# Designing a minibinder against guanylate kinase

Target, guanylate kinase from Acanthopleuribacteraceae: MEAYKYSGNIVIVIGPSGAGKSTLLKRLIAEDDRLVFSVSHTTRPPRAGEVDGKHYFFTDRDHFQRMIDEEAFLEWAEVHANCYGTSKAHIEEQLSQGLDVLLDIDVQGALQIKRQLPSAIAIFIAPPSYDELQRRLENRGEDSPEVIQRRLNNARSEMTQMERFDYLIVNDNLERCYTELRSLVAADRFRVYRRQETARLLLEKFKS

Starting binder, 71 residues: MKKAKVKIYRFQRSGLLEAYNEEGELVDERDPSVPLSDDLEEELEEDLEAMKRKLRRRGYDDIEVIDVYDF

A model of the two together, with the target as the first chain:
């Protein structure tokens, strides 16, 4: 039985440390065969076990700079001595195959992409309260009070940005939060613009 | 005495850490401390060393770190 086709979209997920974002994303990627991570370009050398084109597109600074000059990135950043970027061309190819592409990037990168591609869905995963986040960070153990306070300050700063996102998921229960996340990704696939070929074929049947 | 063993899977793309005992049970987990676009390498190493200290206090003296590149 042939399933109805859809075009792909970009999925952006943001959340402060302790919100449970990576755990949720690991499960989502494992259970949804139409959702993939983006493969970034980087100027850092590959580590043992990394494969060019699979984990990163490894390149040099001159080539990366030419891609910047040609506006070939949806977003890019320099982190310490190395650059990282999300290629427009690679993302467009994945989207054309009907894959949803997951970007796990910071708030600044997410807002940059939303300005360029308003159809991208941006999801903010939040802890249920400052007190609960503090409890989670303290219960991890072995972090100094100074480190915990810095992480709480960072989380407070990120929480001020959540109104700029499309969806808010409050992680007060991991299973419910996962169900909500999975539902958002699945539901976006039903938007009409993503199913234009299906809509066209259906309309033809009504006109004959 | 036989040392208690644990494997720490370090997910290079996400920064997630998962620790499993010899029976394959998850005994500890840490979501990344900071967004990946900042001083992440130092923060991720701090997370790994903190997890190692916690596991050693729990009696895990034989700790193997396994890098996972697909997540």
């Amino acid at each position: 039985m042939e399933a109805y086709k859809y075009s792909g979209n970009i999925v952006i997920v943001i959340g402060p440390s302790g919100a449970g974002k990576s755990t949720l994303l690991k499960r989502l990627i494992a259970e949804d065969d139409r959702l993939v991570f983006s493969v970034s370009h980087t100027t850092r050398p590959p580590r043992a076990g990394e494969v060019d084109g699979k984990h990163y597109f490894f390149t040099d600074r001159d080539h990366f700079q030419r891609m910047i000059d040609e506006e070939a990135f949806l977003e890019w950043a320099e982190v310490h001595a190395n650059c990282y970027g999300t290629s427009k061309a690679h993302i467009e190819e994945q989207l054309s195959q009907g894959l949803d592409v997951l970007l796990d990037i910071d708030v600044q990168g997410a807002l940059q992409i939303k300005r360029q591609l308003p159809s991208a869905i941006a999801i903010f995963i939040a802890p249920p309260s400052y007190d609960e986040l503090q409890r989670r960070l303290e219960n991890r153990g072995e972090d100094s009070p100074e480190v915990i306070q810095r992480r709480l300050n960072n989380a407070r700063s990120e929480m001020t940005q959540m109104e700029r996102f499309d969806y808010l998921i409050v992680n007060d229960n991991l299973e419910r939060c996962y169900t909500e996340l999975r539902s958002l990704v699945a539901a976006d696939r039903f938007r009409v613009y993503r199913r234009q070929e299906t809509a066209r074929l259906l309309l033809e049947k009504f006109k004959s | 005495m036989k040392k208690a063993k644990v494997k720490i899977y370090r997910f290079q793309r996400s920064g997630l850490l998962e620790a499993y005992n010899e029976e394959g049970e998850l005994v500890d987990e840490r979501d990344p401390s900071v967004p990946l676009s900042d001083d992440l390498e130092e923060e991720l190493e701090e997370d790994l060393e903190a997890m190692k200290r916690k596991l050693r206090r729990r009696g895990y003296d034989d700790i193997e770190v396994i890098d996972v590149y697909d997540f």

The target site includes the Gly15–Gly20 loop, the helix after it, a stretch around Asp104, and a charged region from Arg140 to Arg151. All structures and outcomes here come from computer models, not measurements.

Each trial changes the parent sequence, the best binder so far. Target residues are marked as the target's; all others are the binder's.

## The first strands and their connecting loop

Problem: Trial 1 makes Gln12Glu and Arg13Glu in a loop and Leu16Met in the second strand. The starting binder has no reliable placement, so its contacts are unknown. Does predicted binding get better or worse?

Solution: Worse, most likely. The variant also lacks a reliable placement, leaving no contacts to explain why.

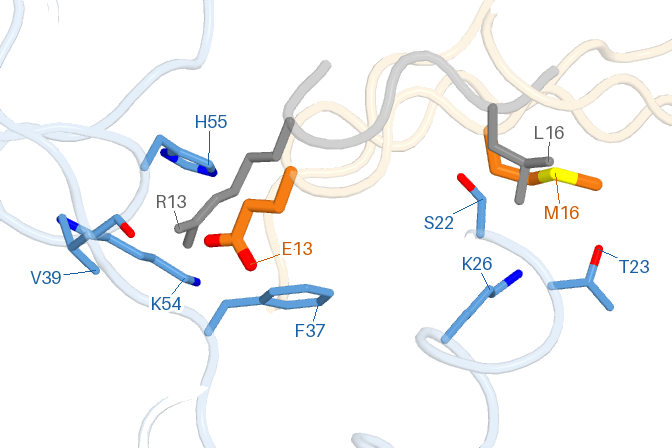
Arg13Glu and Leu16Met near target Ser22, Lys26 and Phe37, with old side chains gray, new ones orange and target residues blue. These views use one predicted model apiece and draw its polar contacts as dashes; only those that persist from model to model count as bonds in the text.

Problem: Trial 2 makes Leu16Phe, Asp39Ser in the helix and Asp70Gln near the tail, again with no known contacts. Which way does predicted affinity move?

Solution: Upward, and this becomes the parent sequence. Phe16 rests against target Ser22 and Lys26, Ser39 makes a backbone hydrogen bond with target His80, and Gln70 grazes target Lys54 and His55. Added packing or reduced negative charge may help, but neither is isolated.

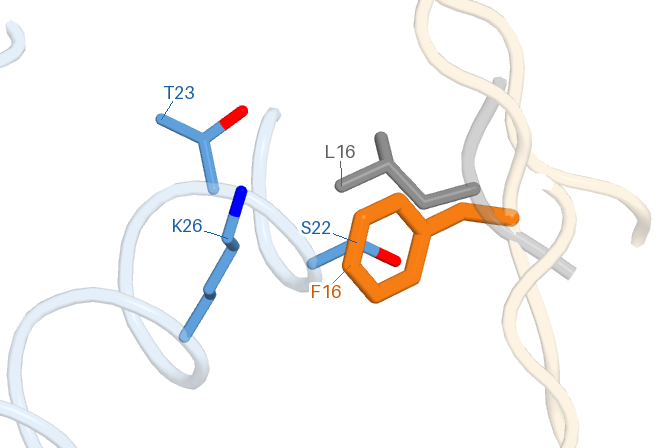
Leu16Phe with target Ser22, Thr23 and Lys26.

## The helix and neighboring contacts

Problem: Trial 3 makes Phe16Leu, Asp38Glu and Glu43Trp. Phe16 lies against target Ser22 and Lys26; Asp38 and Glu43 form salt bridges with target Arg150 and Arg151, respectively. Is the variant predicted to be stronger or weaker?

Solution: Much weaker, with no dependable docking. Tryptophan cannot replace a salt bridge, a plausible cause.

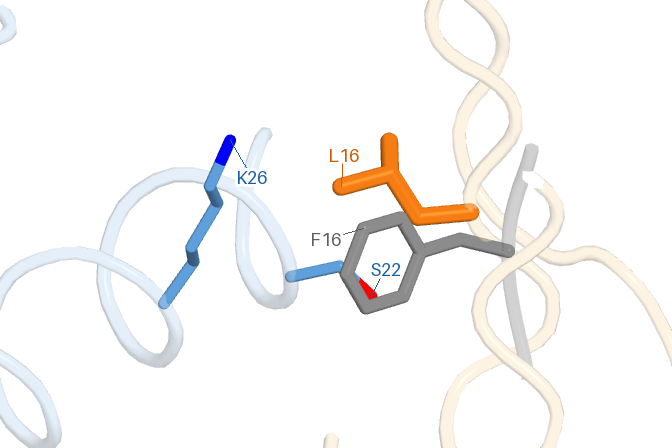
Phe16Leu with target Ser22 and Lys26.

Problem: Trial 4 makes Phe11Ser, Asp38Ala and Glu46Ser. Phe11, in the first strand, contacts target Phe37 and Asp104; both acids pair with target Arg150. If only predicted improvements count, does this qualify?

Solution: It does not; modeled binding falls sharply and the placement becomes uncertain. Losing aromatic packing and charge pairing together probably costs too much.

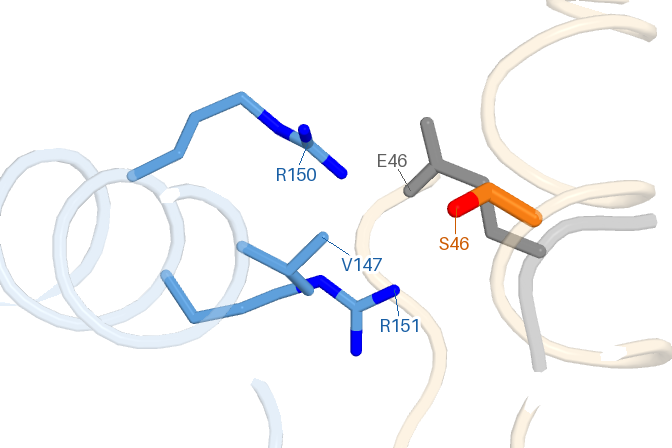
Glu46Ser, overlaid on the parent sequence's pose, with target Val147, Arg150 and Arg151.

Problem: Trial 5 makes Gln12Tyr, Asp38Asn and Glu43Asp. Gln12 hydrogen-bonds to the backbone of target Ser38, Leu102 and Asp104; the acids pair with target Arg150 and Arg151. Is any binding penalty predicted?

Solution: Yes, a penalty. Tyr12 finds target Ser40, Glu75, Gly85 and Ile105 but loses those hydrogen bonds. Neutral Asn38 and shorter Asp43 only brush the arginines, suggesting that charge and reach both matter.

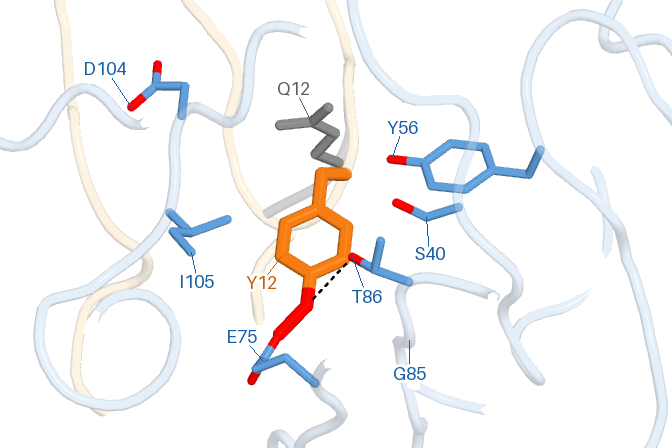
Gln12Tyr with target Ser40, Tyr56, Glu75 and Ile105.

Problem: Trial 6 makes Arg13Phe, Ser39Gly and Ala50His. Arg13 pairs with target Glu75 and Asp106; on the helix, Ser39 touches target His80 and Ala50 touches target Glu142. Is predicted binding lower or higher?

Solution: Far lower, with no settled position. Phenylalanine cannot complement the acidic patch, and glycine may loosen the helix.

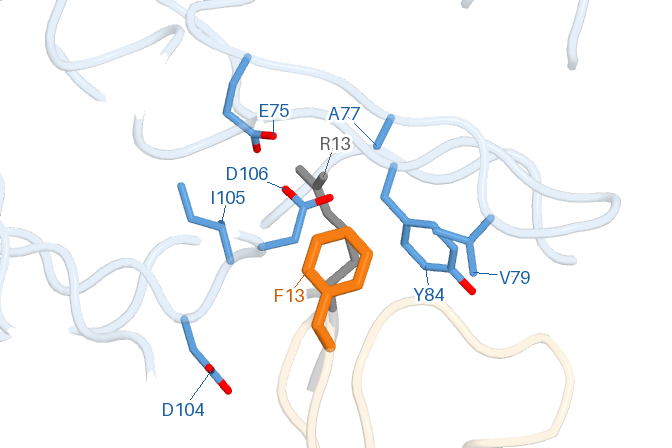
Arg13Phe with target Glu75, Tyr84 and Asp106.

Problem: Trial 7 makes Gly15Ser, Leu40Met and Asp47Leu. Gly15 grazes target Ser22, Leu40 grazes target Tyr56, and Asp47 pairs with target Arg140 and Arg151, near target Asp143. Does modeled binding improve or worsen?

Solution: It most likely worsens. Ser15 and Met40 make no lasting contact, while Leu47 merely leans on target Arg151. The lost salt bridges seem to outweigh any relief of repulsion from target Asp143.

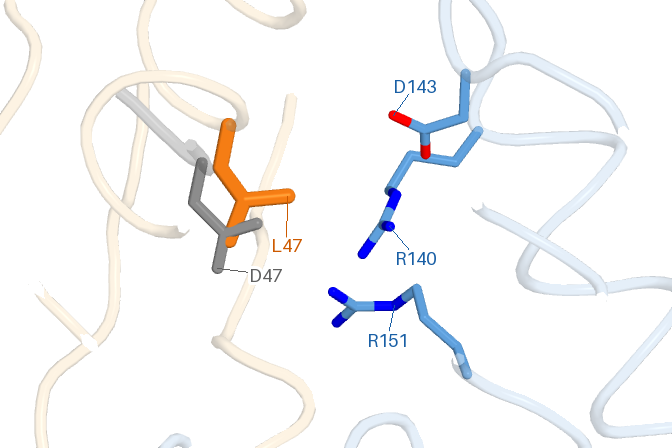
Asp47Leu with target Arg140, Asp143 and Arg151.

Problem: Trial 8 makes Arg30His, Ser39Asn and Leu40Ala. Arg30, in the third strand, hydrogen-bonds to the backbone of target Arg140 and Gly141 and pairs with target Asp143. Ser39 touches target His80, and Leu40 skims target Tyr56. Where does predicted affinity go?

Solution: Steeply downward, and the docking becomes unreliable. Histidine, shorter and mostly neutral, probably cannot do arginine's job.

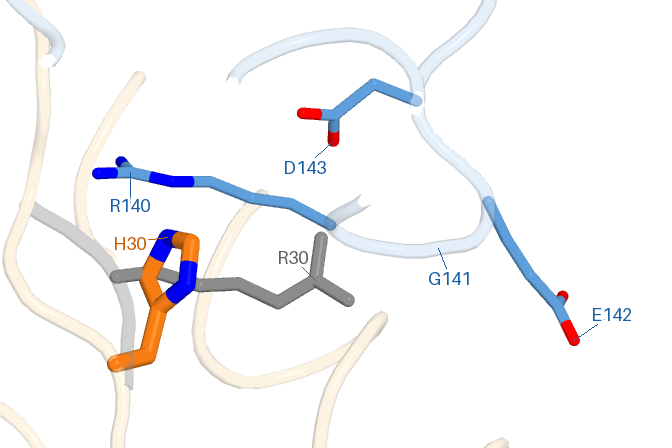
Arg30His with target Arg140, Gly141 and Asp143.

Problem: Trial 9 makes Glu42Arg, Ala50Ser and Gln70Glu. Glu42 skims target His80, Ala50 contacts target Glu142, and Gln70 grazes target Lys54 and His55. Is the variant a stronger or weaker binder in the model?

Solution: Neither; it is about on par, and the parent sequence stays. Ser50 hydrogen-bonds to target Glu142 and Asp143, and Glu70 pairs with target Lys54. Arg42 sits near positive target Arg150, perhaps canceling those gains.

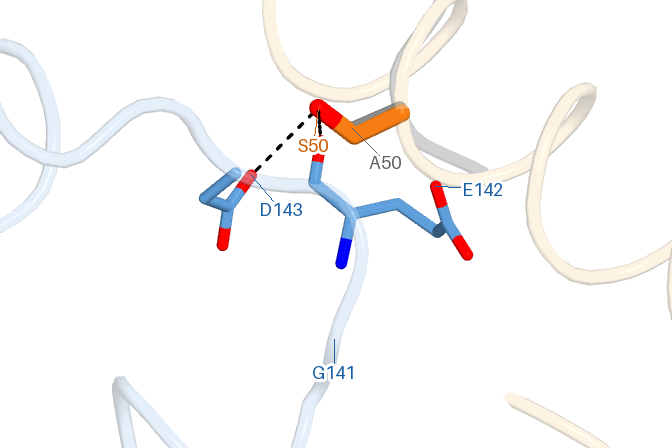
Ala50Ser with target Gly141, Glu142 and Asp143.

## The strands, the loop before the helix, and the tail

Problem: Trial 10 makes Phe16Leu, Leu36Asn and Arg57Lys. Phe16 contacts target Ser22 and Lys26, loop residue Leu36 contacts target Asp106, and helix residue Arg57 pairs with target Glu142. Does this qualify as a predicted improvement?

Solution: No; predicted binding drops, and the binder shifts. Leu16 and Lys57 keep their predecessors' partners, while Asn36 only brushes target Ile105. These contacts do not single out a cause.

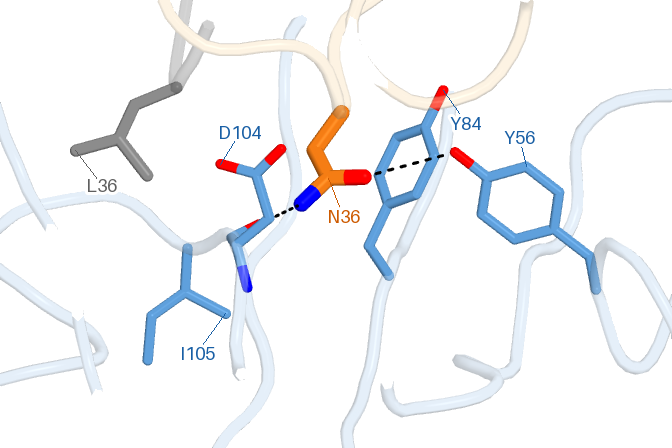
Leu36Asn, with the old binder overlaid on the new pose, near target Tyr84, Asp104 and Ile105.

Problem: Trial 11 makes Gly15Glu, Asp47Trp and Tyr69Asn. Gly15 skims target Ser22, and Asp47 pairs with target Arg140 and Arg151. Tyr69, in the tail, lies against target Gly49, Glu50 and His55. Any predicted penalty?

Solution: Yes, a large one, with no trustworthy placement. Crowding at position 15, lost charge at 47 and lost ring packing at 69 could each contribute.

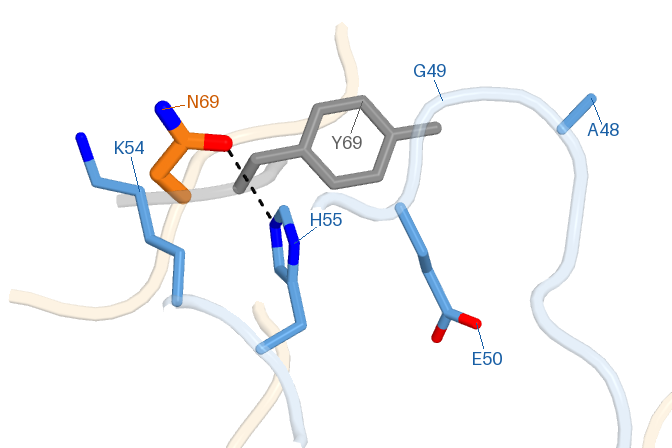
Tyr69Asn with target Ala48, Gly49, Glu50 and His55.

Problem: Trial 12 makes Phe16Asn, Val34Lys and Asp38Tyr. Phe16 contacts target Ser22 and Lys26, loop residue Val34 lightly touches target Lys21 and its neighbors, and Asp38 pairs with target Arg150. Is computed binding lower or higher?

Solution: Lower, and the binder's position is uncertain. Asn16 offers little nonpolar surface, Lys34 may repel target Lys21, and Tyr38 cannot form a salt bridge.

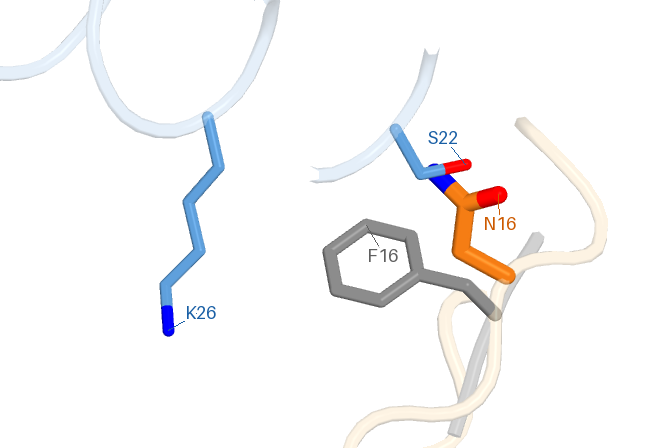
Phe16Asn, overlaid on the parent sequence's pose, with target Ser22 and Lys26.

Problem: Trial 13 makes Asp31Leu, Glu42Gln and Arg57Met. Asp31, in the third strand, hydrogen-bonds with target Ser17 and the backbone of target Gly18. Glu42 skims target His80, and Arg57 pairs with target Glu142. Is predicted binding better or worse?

Solution: Much worse, most likely, with no dependable docking. Glycine-rich loops like this one often cradle anions, which leucine cannot mimic, and methionine gives up a salt bridge.

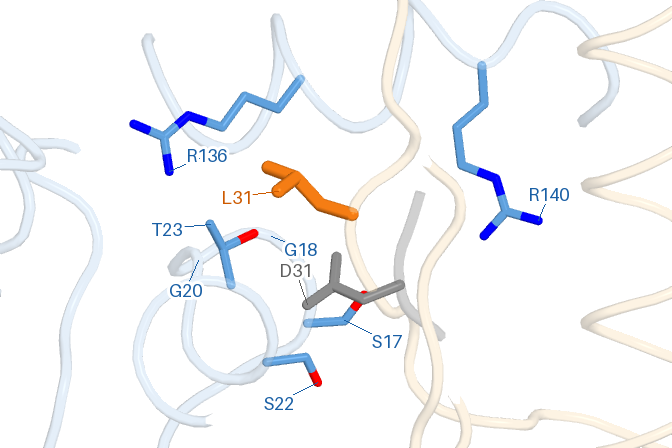
Asp31Leu with target Ser17, Gly18, Gly20 and Arg140.

Problem: Trial 14 makes Phe16Leu, Pro32Ile and Leu36Asn. Phe16 contacts target Ser22 and Lys26, Pro32 in the third strand grazes target Ser17 and Arg151, and Leu36 contacts target Asp106. Which way does predicted affinity move?

Solution: Strongly upward, and this becomes the parent sequence. Leu16 keeps the same partners, Ile32 grazes target Ser17 and Ser22, and Asn36 meets target Val79. Phe11 now reaches target Leu102 and Leu103. Isoleucine suits a strand better than proline and may help seat the sheet. Trial 10 shares the other two changes, but its Arg57Lys prevents a clean comparison.

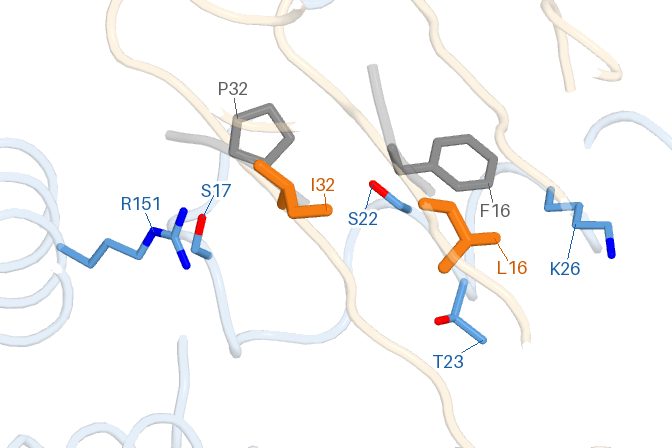
Phe16Leu and Pro32Ile with target Ser17, Ser22, Lys26 and Arg151.

Problem: Trial 15 makes Arg13Lys, Ser14Asp and Lys54Trp. Arg13 now pairs with target Asp104 and Glu158, Ser14 hydrogen-bonds to target Lys21 and Asp104, and helix residue Lys54 contacts target Arg140. Is the variant predicted to be stronger or weaker?

Solution: Weaker. Lys13 loses the salt bridges, and Asp14 pairs with target Lys21 but sits beside negative target Asp104. Trp54 keeps a hydrogen bond to the backbone of target Arg140 and leans on target Glu142. Poorer charge matching is the likely cause.

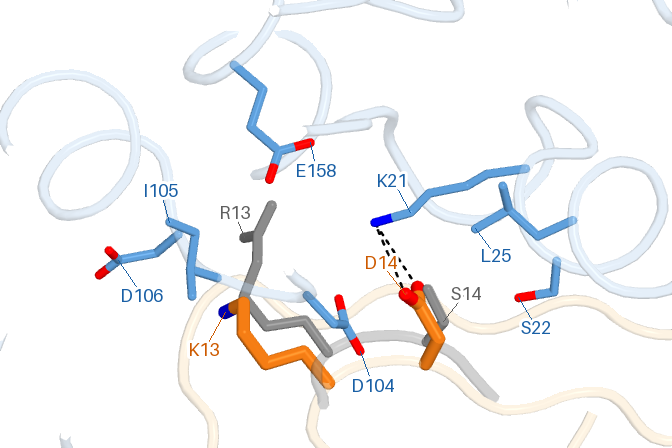
Arg13Lys and Ser14Asp with target Lys21, Asp104 and Glu158.

Problem: Trial 16 makes Phe11Tyr, Leu16Met and Asp31Glu. Phe11 contacts target Phe37 and Leu102–Asp104, and Leu16 contacts target Ser22 and Lys26. Asp31 hydrogen-bonds to the backbone of target Gly18–Gly20 and pairs with target Arg140. Does this qualify as a predicted improvement?

Solution: It does not; modeled binding declines. Tyr11 trades packing on the target's leucines for backbone hydrogen bonds, and Met16 leaves target Lys26 for target Thr23. Glu31 still holds the loop but loses its salt bridge. Even similar side chains seem to disturb this close fit.

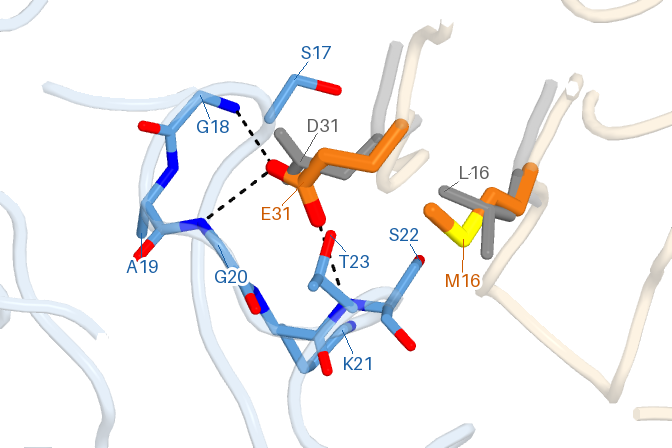
Asp31Glu and Leu16Met with target Gly18, Ala19, Gly20 and Ser22.

## What the target wants

The best design comes from trial 14 and is predicted to bind far better than the start. It carries Pro32Ile, Leu36Asn, Asp39Ser and Asp70Gln, with position 16 back to leucine.

Final binder: MKKAKVKIYRFQRSGLLEAYNEEGELVDERDISVPNSDSLEEELEEDLEAMKRKLRRRGYDDIEVIDVYQF

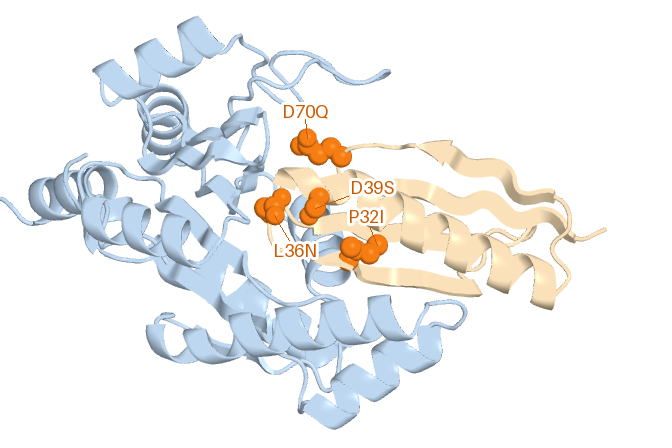
The final complex, with the target pale blue, the binder pale orange, and side chains that differ from the start as orange spheres.

Because changes come in groups, each position's role is an inference. The predictions favor a short acid at 31 against the target's glycine-rich loop and Arg140, with strand-friendly Ile32 beside it. They favor Phe11 against target Phe37, Leu102 and Leu103, and nonpolar packing at 16 against target Ser22 and Lys26. Arg13 and neutral Ser14 suit target Asp104, while Tyr69 covers target Glu50 and His55.

Along the helix, the predictions favor Glu43, Glu46 and Asp47 facing target Arg150 and Arg151, and Asp38, which ends up hydrogen-bonded to target Tyr84. Arg30, Arg53 and Arg57 complement target Glu142 and Asp143.

They disfavor replacing these charges with neutral or greasy groups, altering the reach of a well-paired side chain, enlarging Gly15, and placing an acid at 14 beside target Asp104.